Researcher: The target is a DUF86 domain-containing protein from Leptospira: MKSDLDYINHIYGEILFLREEFNKINKDSFLINNVLKRAFVRSIEIIGEASNKLSDSFKKKYPDPEWRKFAATRNHLVHGYFIVDYDIVWDLVENKIPTLYLQIAEIIEKEKTLFD

The starting nanobody, numbered sequentially, is: QVQLVESGGGLVQPGGSLRLSCAASGFSSPTYIFNQLGWFRQAPGQGLEAVAAIGVIVGITYYADSVKGRFTISRDNSKNTLYLQMNSLRAEDTAVYYCAARGLSRSNLDDSSIYWGQGTLVTVSS

A model of the two together, with the target as the first chain:
């Protein structure tokens, strides 16, 4: 049985990976790194799928994350049959993941307190 | 490996103030993510009581009802030191105070452990 906090944990783990690897590389090197490109796409897909599976009540409790936009991210990455736009992938990790990181961290700090 | 070392305990009269410090190290870990720091206390013959907590990333704070408005938890910007400012102290605040950290397993964020310091004694007495 999966709970909303299980999905939050999955999102958080993927964010940590994306942030750690993003800090090690620039865009030009990313665009020619076929292994890391696939890893970033997979992490974004996991974030999107987990965002989609969160309950409506949980999304109402924490409305600030762009849950719907992350759930729909695959529609914006793929052009044609197998073409992924890696400039969009890089832009998401550079410009959207940092905000989501703080939003997920806030949820975890509120849900997993030492006072439990 | 995580190390937490408390200091600043001592004897103080009722109504007085103390500031506890906790030097924290070893939080850079490939196995754990440290998400929250806090203070617990144990009075003689009593169980552990959570006193205050602060989140590592966002900094959301929590306080026991018995200390709200009197105690303030804070961190150094460098994230190496945790503080507890204790004002308007009362006899019932007498306890051993422990610094604590919650570590989440990177492989399973539902799996957590609490790491403890050695404690520092606070005595509030005339």
């Amino acid at each position: 049985m999966k709970s909303d906090l299980d999905y939050i944990n999955h999102i958080y783990g993927e964010i940590l990976f994306l942030r750690e690897e993003f800090n090690k590389i620039n865009k030009d090197s990313f665009l020619i790194n076929n292994v890391l490109k696939r890893a970033f796409v997979r992490s974004i897909e996991i974030i999107g799928e987990a965002s989609n599976k969160l309950s409506d009540s949980f999304k109402k409790k924490y409305p600030d994350p762009e849950w719907r936009k992350f759930a729909a991210t695959r529609n914006h990455l793929v052009h044609g049959y197998f073409i992924v736009d890696y400039d969009i992938v890089w832009d998401l990790v550079e410009n959207k993941i940092p905000t989501l990181y703080l939003q997920i961290a806030e949820i975890i700090e509120k849900e997993k307190t030492l006072f439990d | 490996q995580v190390q937490l070392v408390e200091s600043g305990g001592g004897l103080v009269q009722p109504g007085g103030s103390l500031r506890l410090s906790c030097a924290a190290s070893g939080f850079s870990s490939p196995t754990y993510i440290f998400n929250q720091l806090g203070w617990f206390r144990q009075a003689p013959g009593q169980g552990l009581e959570a006193v205050a907590a602060i989140g590592v990333i966002v900094g959301i704070t929590y306080y026991a009802d018995s200390v709200k408005g009197r105690f303030t938890i804070s961190r150094d910007n460098s994230k190496n030191t945790l503080y507890l400012q204790m004002n308007s102290l009362r006899a019932e605040d007498t306890a051993v105070y422990y610094c604590a950290a919650r570590g989440l397993s990177r492989s399973n964020l539902d799996d957590s452990s609490i790491y403890w310091g050695q404690g520092t004694l606070v005595t509030v007495s005339s």

Modeller: All structures here, and all verdicts on binding, are computed rather than measured.

Researcher: True or false: substituting I to K at position 33, N to H at 35, G to N at 55 and V to Q at 58 in the binder changes binding very little.

Modeller: False; predicted binding deteriorates sharply. Position 33 loses its hydrophobic contact with target Y12 and L16. The binder sits differently, with its Q58 reaching target N9, Y12 and I108 instead of holding E109 through the backbone.

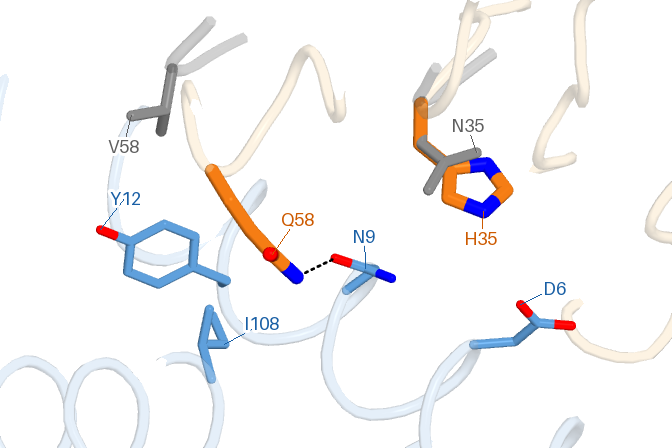
V to Q at 58 and N to H at 35 near target N9, Y12 and I108, old binder overlaid on the new pose (old side chains gray, new orange, target blue). The close-ups each come from a single predicted structure, whose polar contacts are dashed; the text follows the consensus of the predictions, so the two can differ.

Researcher: Do L to D at position 37, G to A at 55 and V to T at 58 weaken or strengthen the starting design's grip?

Modeller: They weaken the predicted grip. Binder A55 and T58 both contact target E109, but the backbone at 59 and 60 stops hydrogen-bonding to it. The new contacts may be poor compensation.

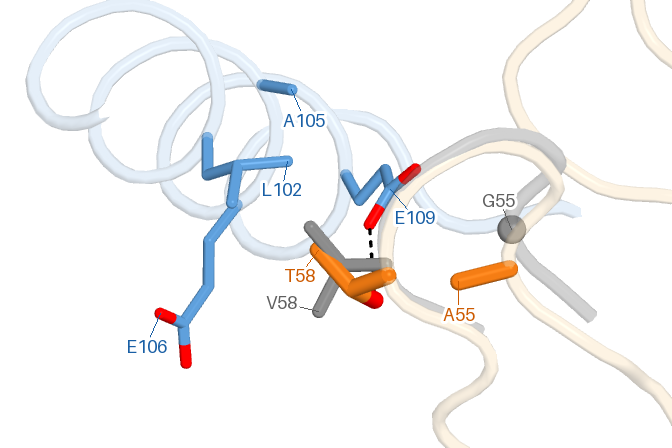
V to T at 58 and G to A at 55, with target E106 and E109.

Researcher: Where does a design with I to F at position 33, L to M at 37, V to A at 58 and I to V at 60 stand?

Modeller: Ahead of the start in predicted binding, so it becomes the incumbent. Binder F33 keeps target Y12, and the smaller A58 and V60 keep their backbone bonds to target E109. Position 60 now lies against target E106 and E109 as well as K110. Smaller side chains may fit this helix better, though no substitution is isolated.

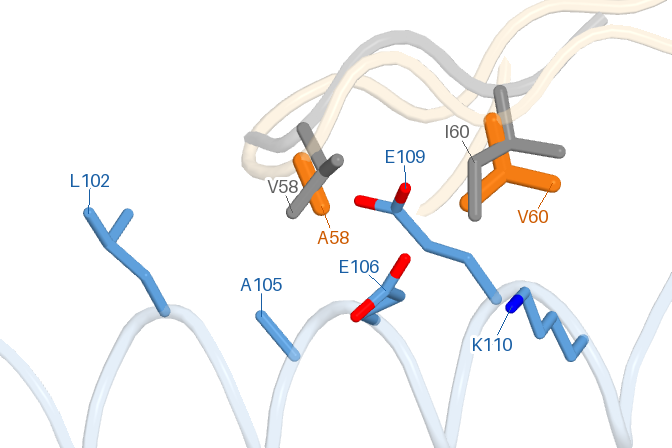
V to A at 58 and I to V at 60, with target E106, E109 and K110.

Researcher: True or false: I to W at position 57, Y to W at 62, L to H at 104 and D to S at 110 hardly affect binding.

Modeller: False; expected binding falls steeply. No reliable pose emerges to explain why. The replaced residues include binder I57, which rests against target Y101 and A105, and binder Y62, which covers target T113 and F115.

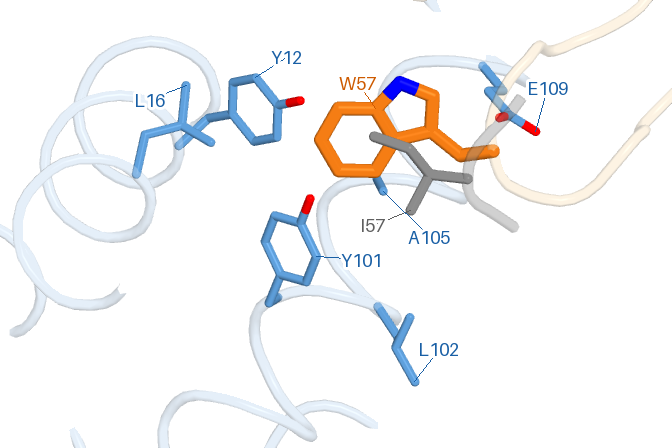
I to W at 57, with target Y101, A105 and E109.

Researcher: Do V to I at position 60, R to W at 102, L to F at 104 and D to P at 110 loosen or tighten the hold?

Modeller: They loosen the modelled hold greatly. Position 60 keeps its contacts, so the cause probably lies elsewhere. Position 102 loses its hydrogen bond to target T113, position 110 loses its salt bridge to target K2, and binder Q36 releases target L114.

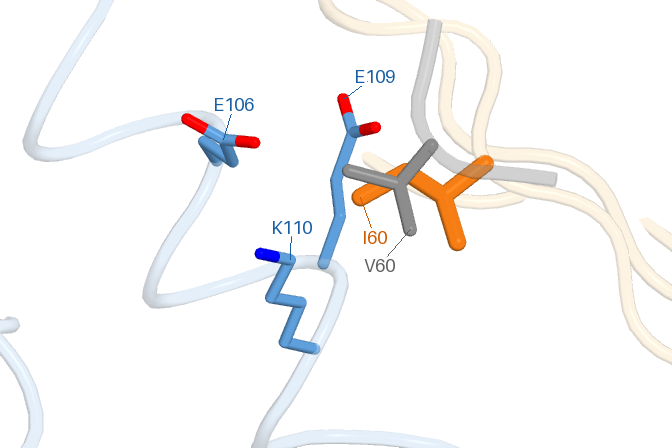
V to I at 60, with target E106, E109 and K110.

Researcher: Where do Q to H at position 36, G to W at 38 and V to H at 60 leave the design?

Modeller: Far behind the incumbent in predicted binding, without a dependable pose. In the incumbent, binder Q36 hydrogen-bonds to the backbone of target L114, which binder G38 just grazes. Tryptophan might crowd that spot, but this is conjecture.

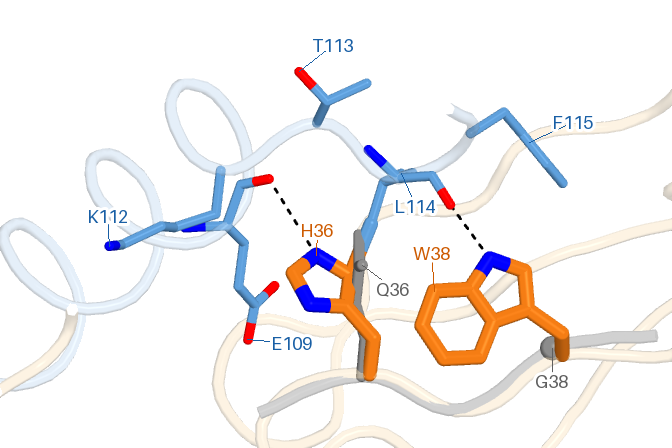
Q to H at 36 and G to W at 38, with target T113, L114 and F115.

Researcher: True or false: F to G at position 33, G to H at 55 and A to Y at 100 make little difference.

Modeller: False; computed binding is much poorer. Glycine at 33 has no side chain to lay against target Y12. Binder Y100 reaches target F115, but in a changed pose.

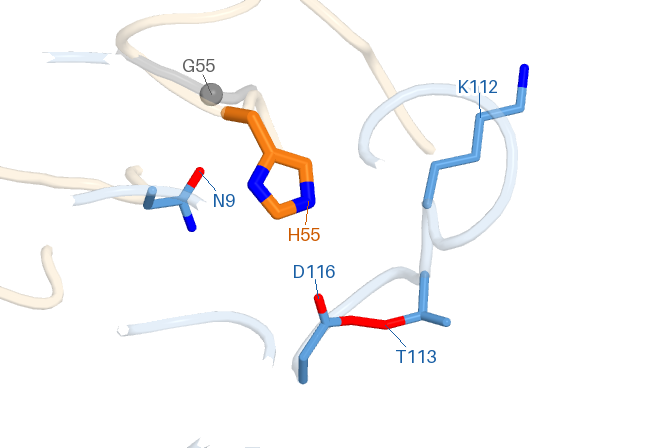
G to H at 55 near target N9, K112 and T113, old binder overlaid on the new pose.

Researcher: Do I to L at position 57, A to L at 58, R to I at 106 and D to S at 110 weaken or strengthen binding?

Modeller: They are predicted to weaken it severely. The charges that pair with target E20 and K2 are gone, but without a trustworthy pose the cause stays open.

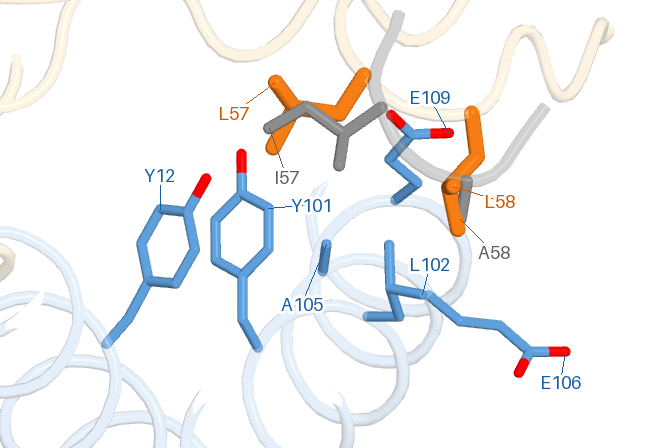
I to L at 57 and A to L at 58, with target Y101, A105 and E106.

Researcher: How does V to Y at position 60 with R to Y at 106 compare with the incumbent?

Modeller: Far behind in modelled binding. Binder Y60 keeps its backbone bond but no longer nestles against target E106 and E109, suggesting the ring fits poorly. Position 106 also loses its salt bridge to target E20.

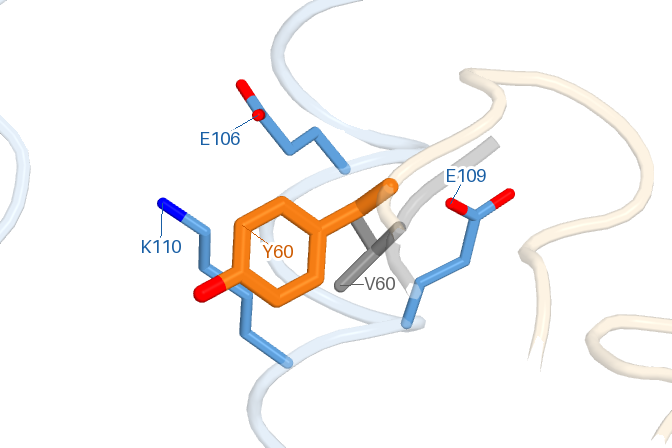
V to Y at 60, with target E106, E109 and K110.

Researcher: True or false: V to I at position 56 and R to L at both 102 and 106 leave binding much the same.

Modeller: False; predicted binding improves, making this the incumbent. Binder L102 lies against target T113 and L114 without putting a positive charge beside target K112, which plausibly relieves repulsion. Binder I56 keeps its backbone bond, while binder F33 and N35 gain contact with target I108. The bridge to target E20 appears dispensable here.

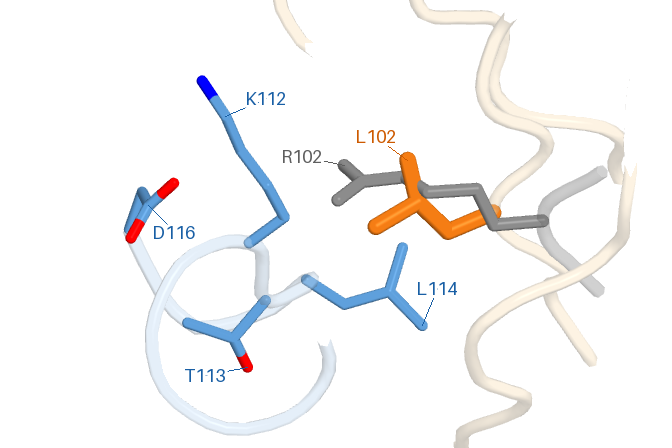
R to L at 102, with target K112, T113 and L114.

Researcher: Do N to Y at position 35 and Y to W at 62 weaken or strengthen the grip?

Modeller: They weaken the expected grip greatly. Binder W62 keeps target F115 but loses T113 and the hydrogen bond to the E109 backbone, perhaps for want of tyrosine's hydroxyl. Position 35 also loses contact with target E109.

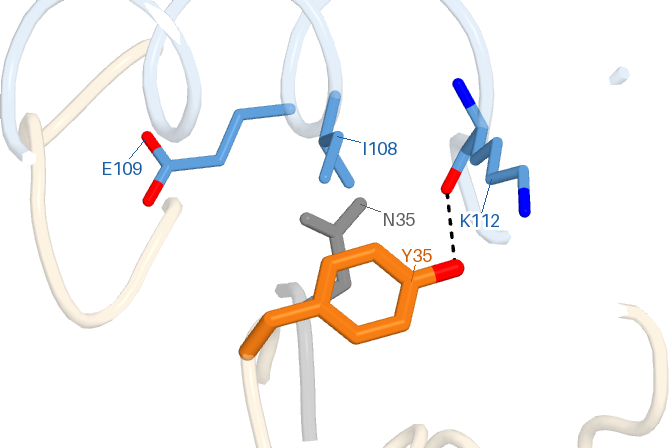
N to Y at 35, with target I108, E109 and K112.

Researcher: Where do F to T at position 33, L to H at 102, L to D at 106 and L to Y at 109 place the design?

Modeller: Far behind in predicted binding. Binder T33 only brushes target Y12, and binder D106 and Y109 find no lasting partner. A new salt bridge from binder D111 to target K112 apparently cannot replace the lost packing.

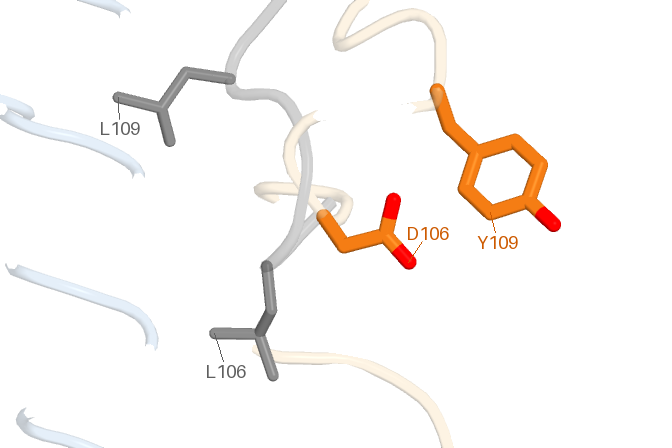
L to Y at 109 and L to D at 106, old binder overlaid on the new pose.

Researcher: True or false: L to D at position 104 and L to Y at 106 scarcely alter binding.

Modeller: False; computed binding deteriorates. Binder L104 leans on target K112, but aspartate forms no salt bridge there, suggesting that the lysine's hydrocarbon stem is the useful surface. Position 106 also loses its backbone bond to target N9.

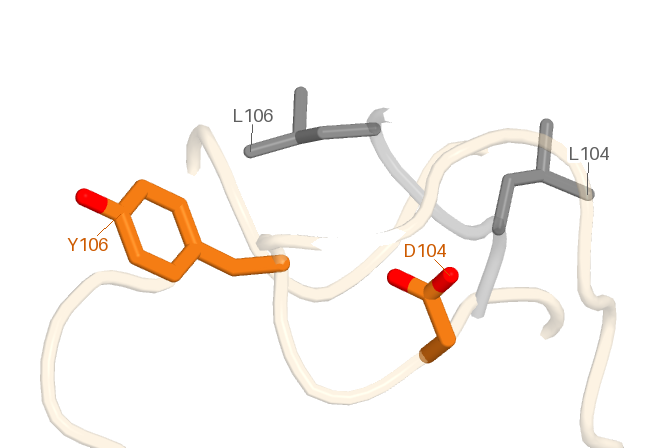
L to Y at 106 and L to D at 104, old binder overlaid on the new pose.

Researcher: Do G to A at position 103 and D to R at 110 loosen or tighten the hold?

Modeller: They tighten the predicted hold, and both carry forward. Reversing the charge at 110 trades a salt bridge with target K112 for one with target D6, and binder A100 gains contact with target L114. Binder A103 has no stable contact, though it could help by stiffening the loop.

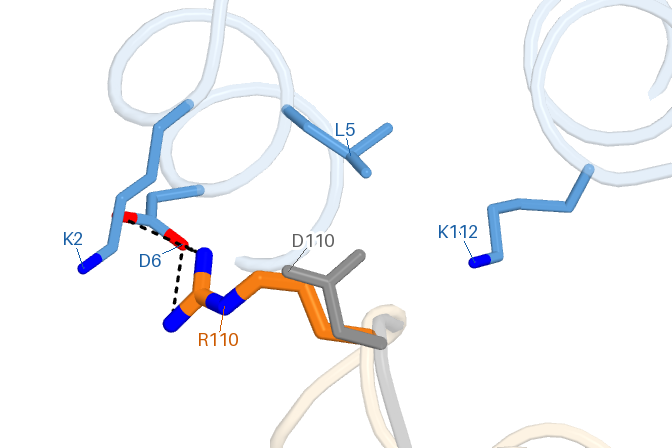
D to R at 110, with target D6 and K112.

Researcher: Where does a design with N to L at position 35, I to Y at 57 and G to A at 59 stand?

Modeller: Far behind the incumbent in expected binding. All three original residues engage target E109, so that site may be disrupted, but no convincing pose is available to confirm it.

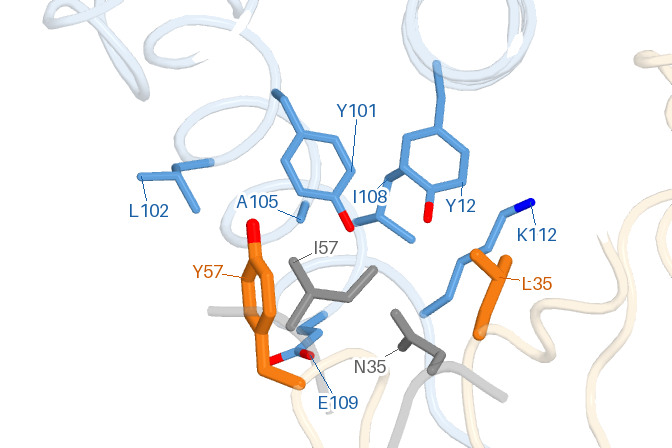
I to Y at 57 and N to L at 35, with target Y101, I108 and E109.

Researcher: True or false: N to K at position 35, L to T at 109 and I to Y at 114 change binding very little.

Modeller: False; predicted binding drops sharply. Binder K35 brings a positive charge near target K112, probably repelling it, and binder T109 loses leucine's packing against target L5, N9 and I108.

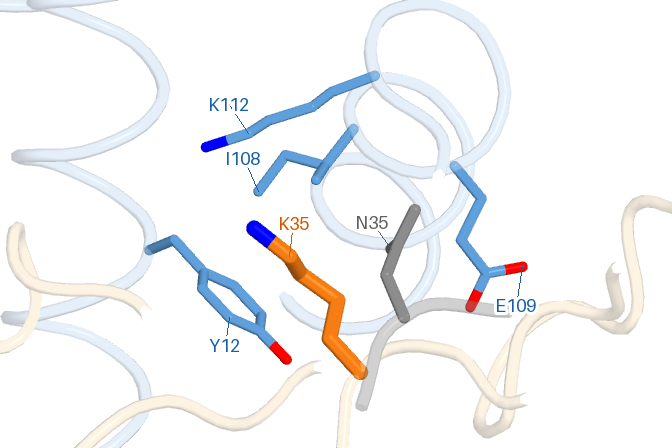
N to K at 35, with target I108, E109 and K112.

Researcher: Which design is best overall?

Modeller: The incumbent completed by G to A at 103 and D to R at 110, which also carries F33, M37, I56, A58, V60, L102 and L106. It has a confidently modelled interface and is predicted to bind far better than the start: QVQLVESGGGLVQPGGSLRLSCAASGFSSPTYFFNQMGWFRQAPGQGLEAVAAIGIIAGVTYYADSVKGRFTISRDNSKNTLYLQMNSLRAEDTAVYYCAALALSLSNLRDSSIYWGQGTLVTVSS

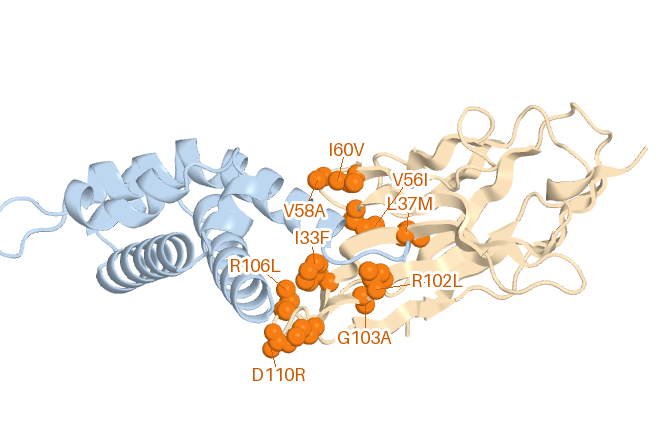
The final complex, target pale blue and binder pale orange, with side chains that differ from the start as orange spheres.

Researcher: What does this target want from a binder?

Modeller: The predictions favor a CDR2 backbone, positions 56 to 60, hydrogen-bonded around target E109, with compact residues at 58 to 60. They favor covering target L114 with binder Q36, F40, A100, L102 and I114, and target F115 with binder A50, A53 and Y62. Binder N35, Q36 and Y62 add hydrogen bonds to the target's backbone. Hydrophobic side chains suit position 33 against target Y12, 104 against target K112, and 109 against target L5 and I108, while arginine at 110 pairs with target D6.

They disfavor positive charge beside target K112, small or polar residues at 33, and bulky rings at 35, 57 or 60. Because the substitutions come in groups, each positional preference remains an inference.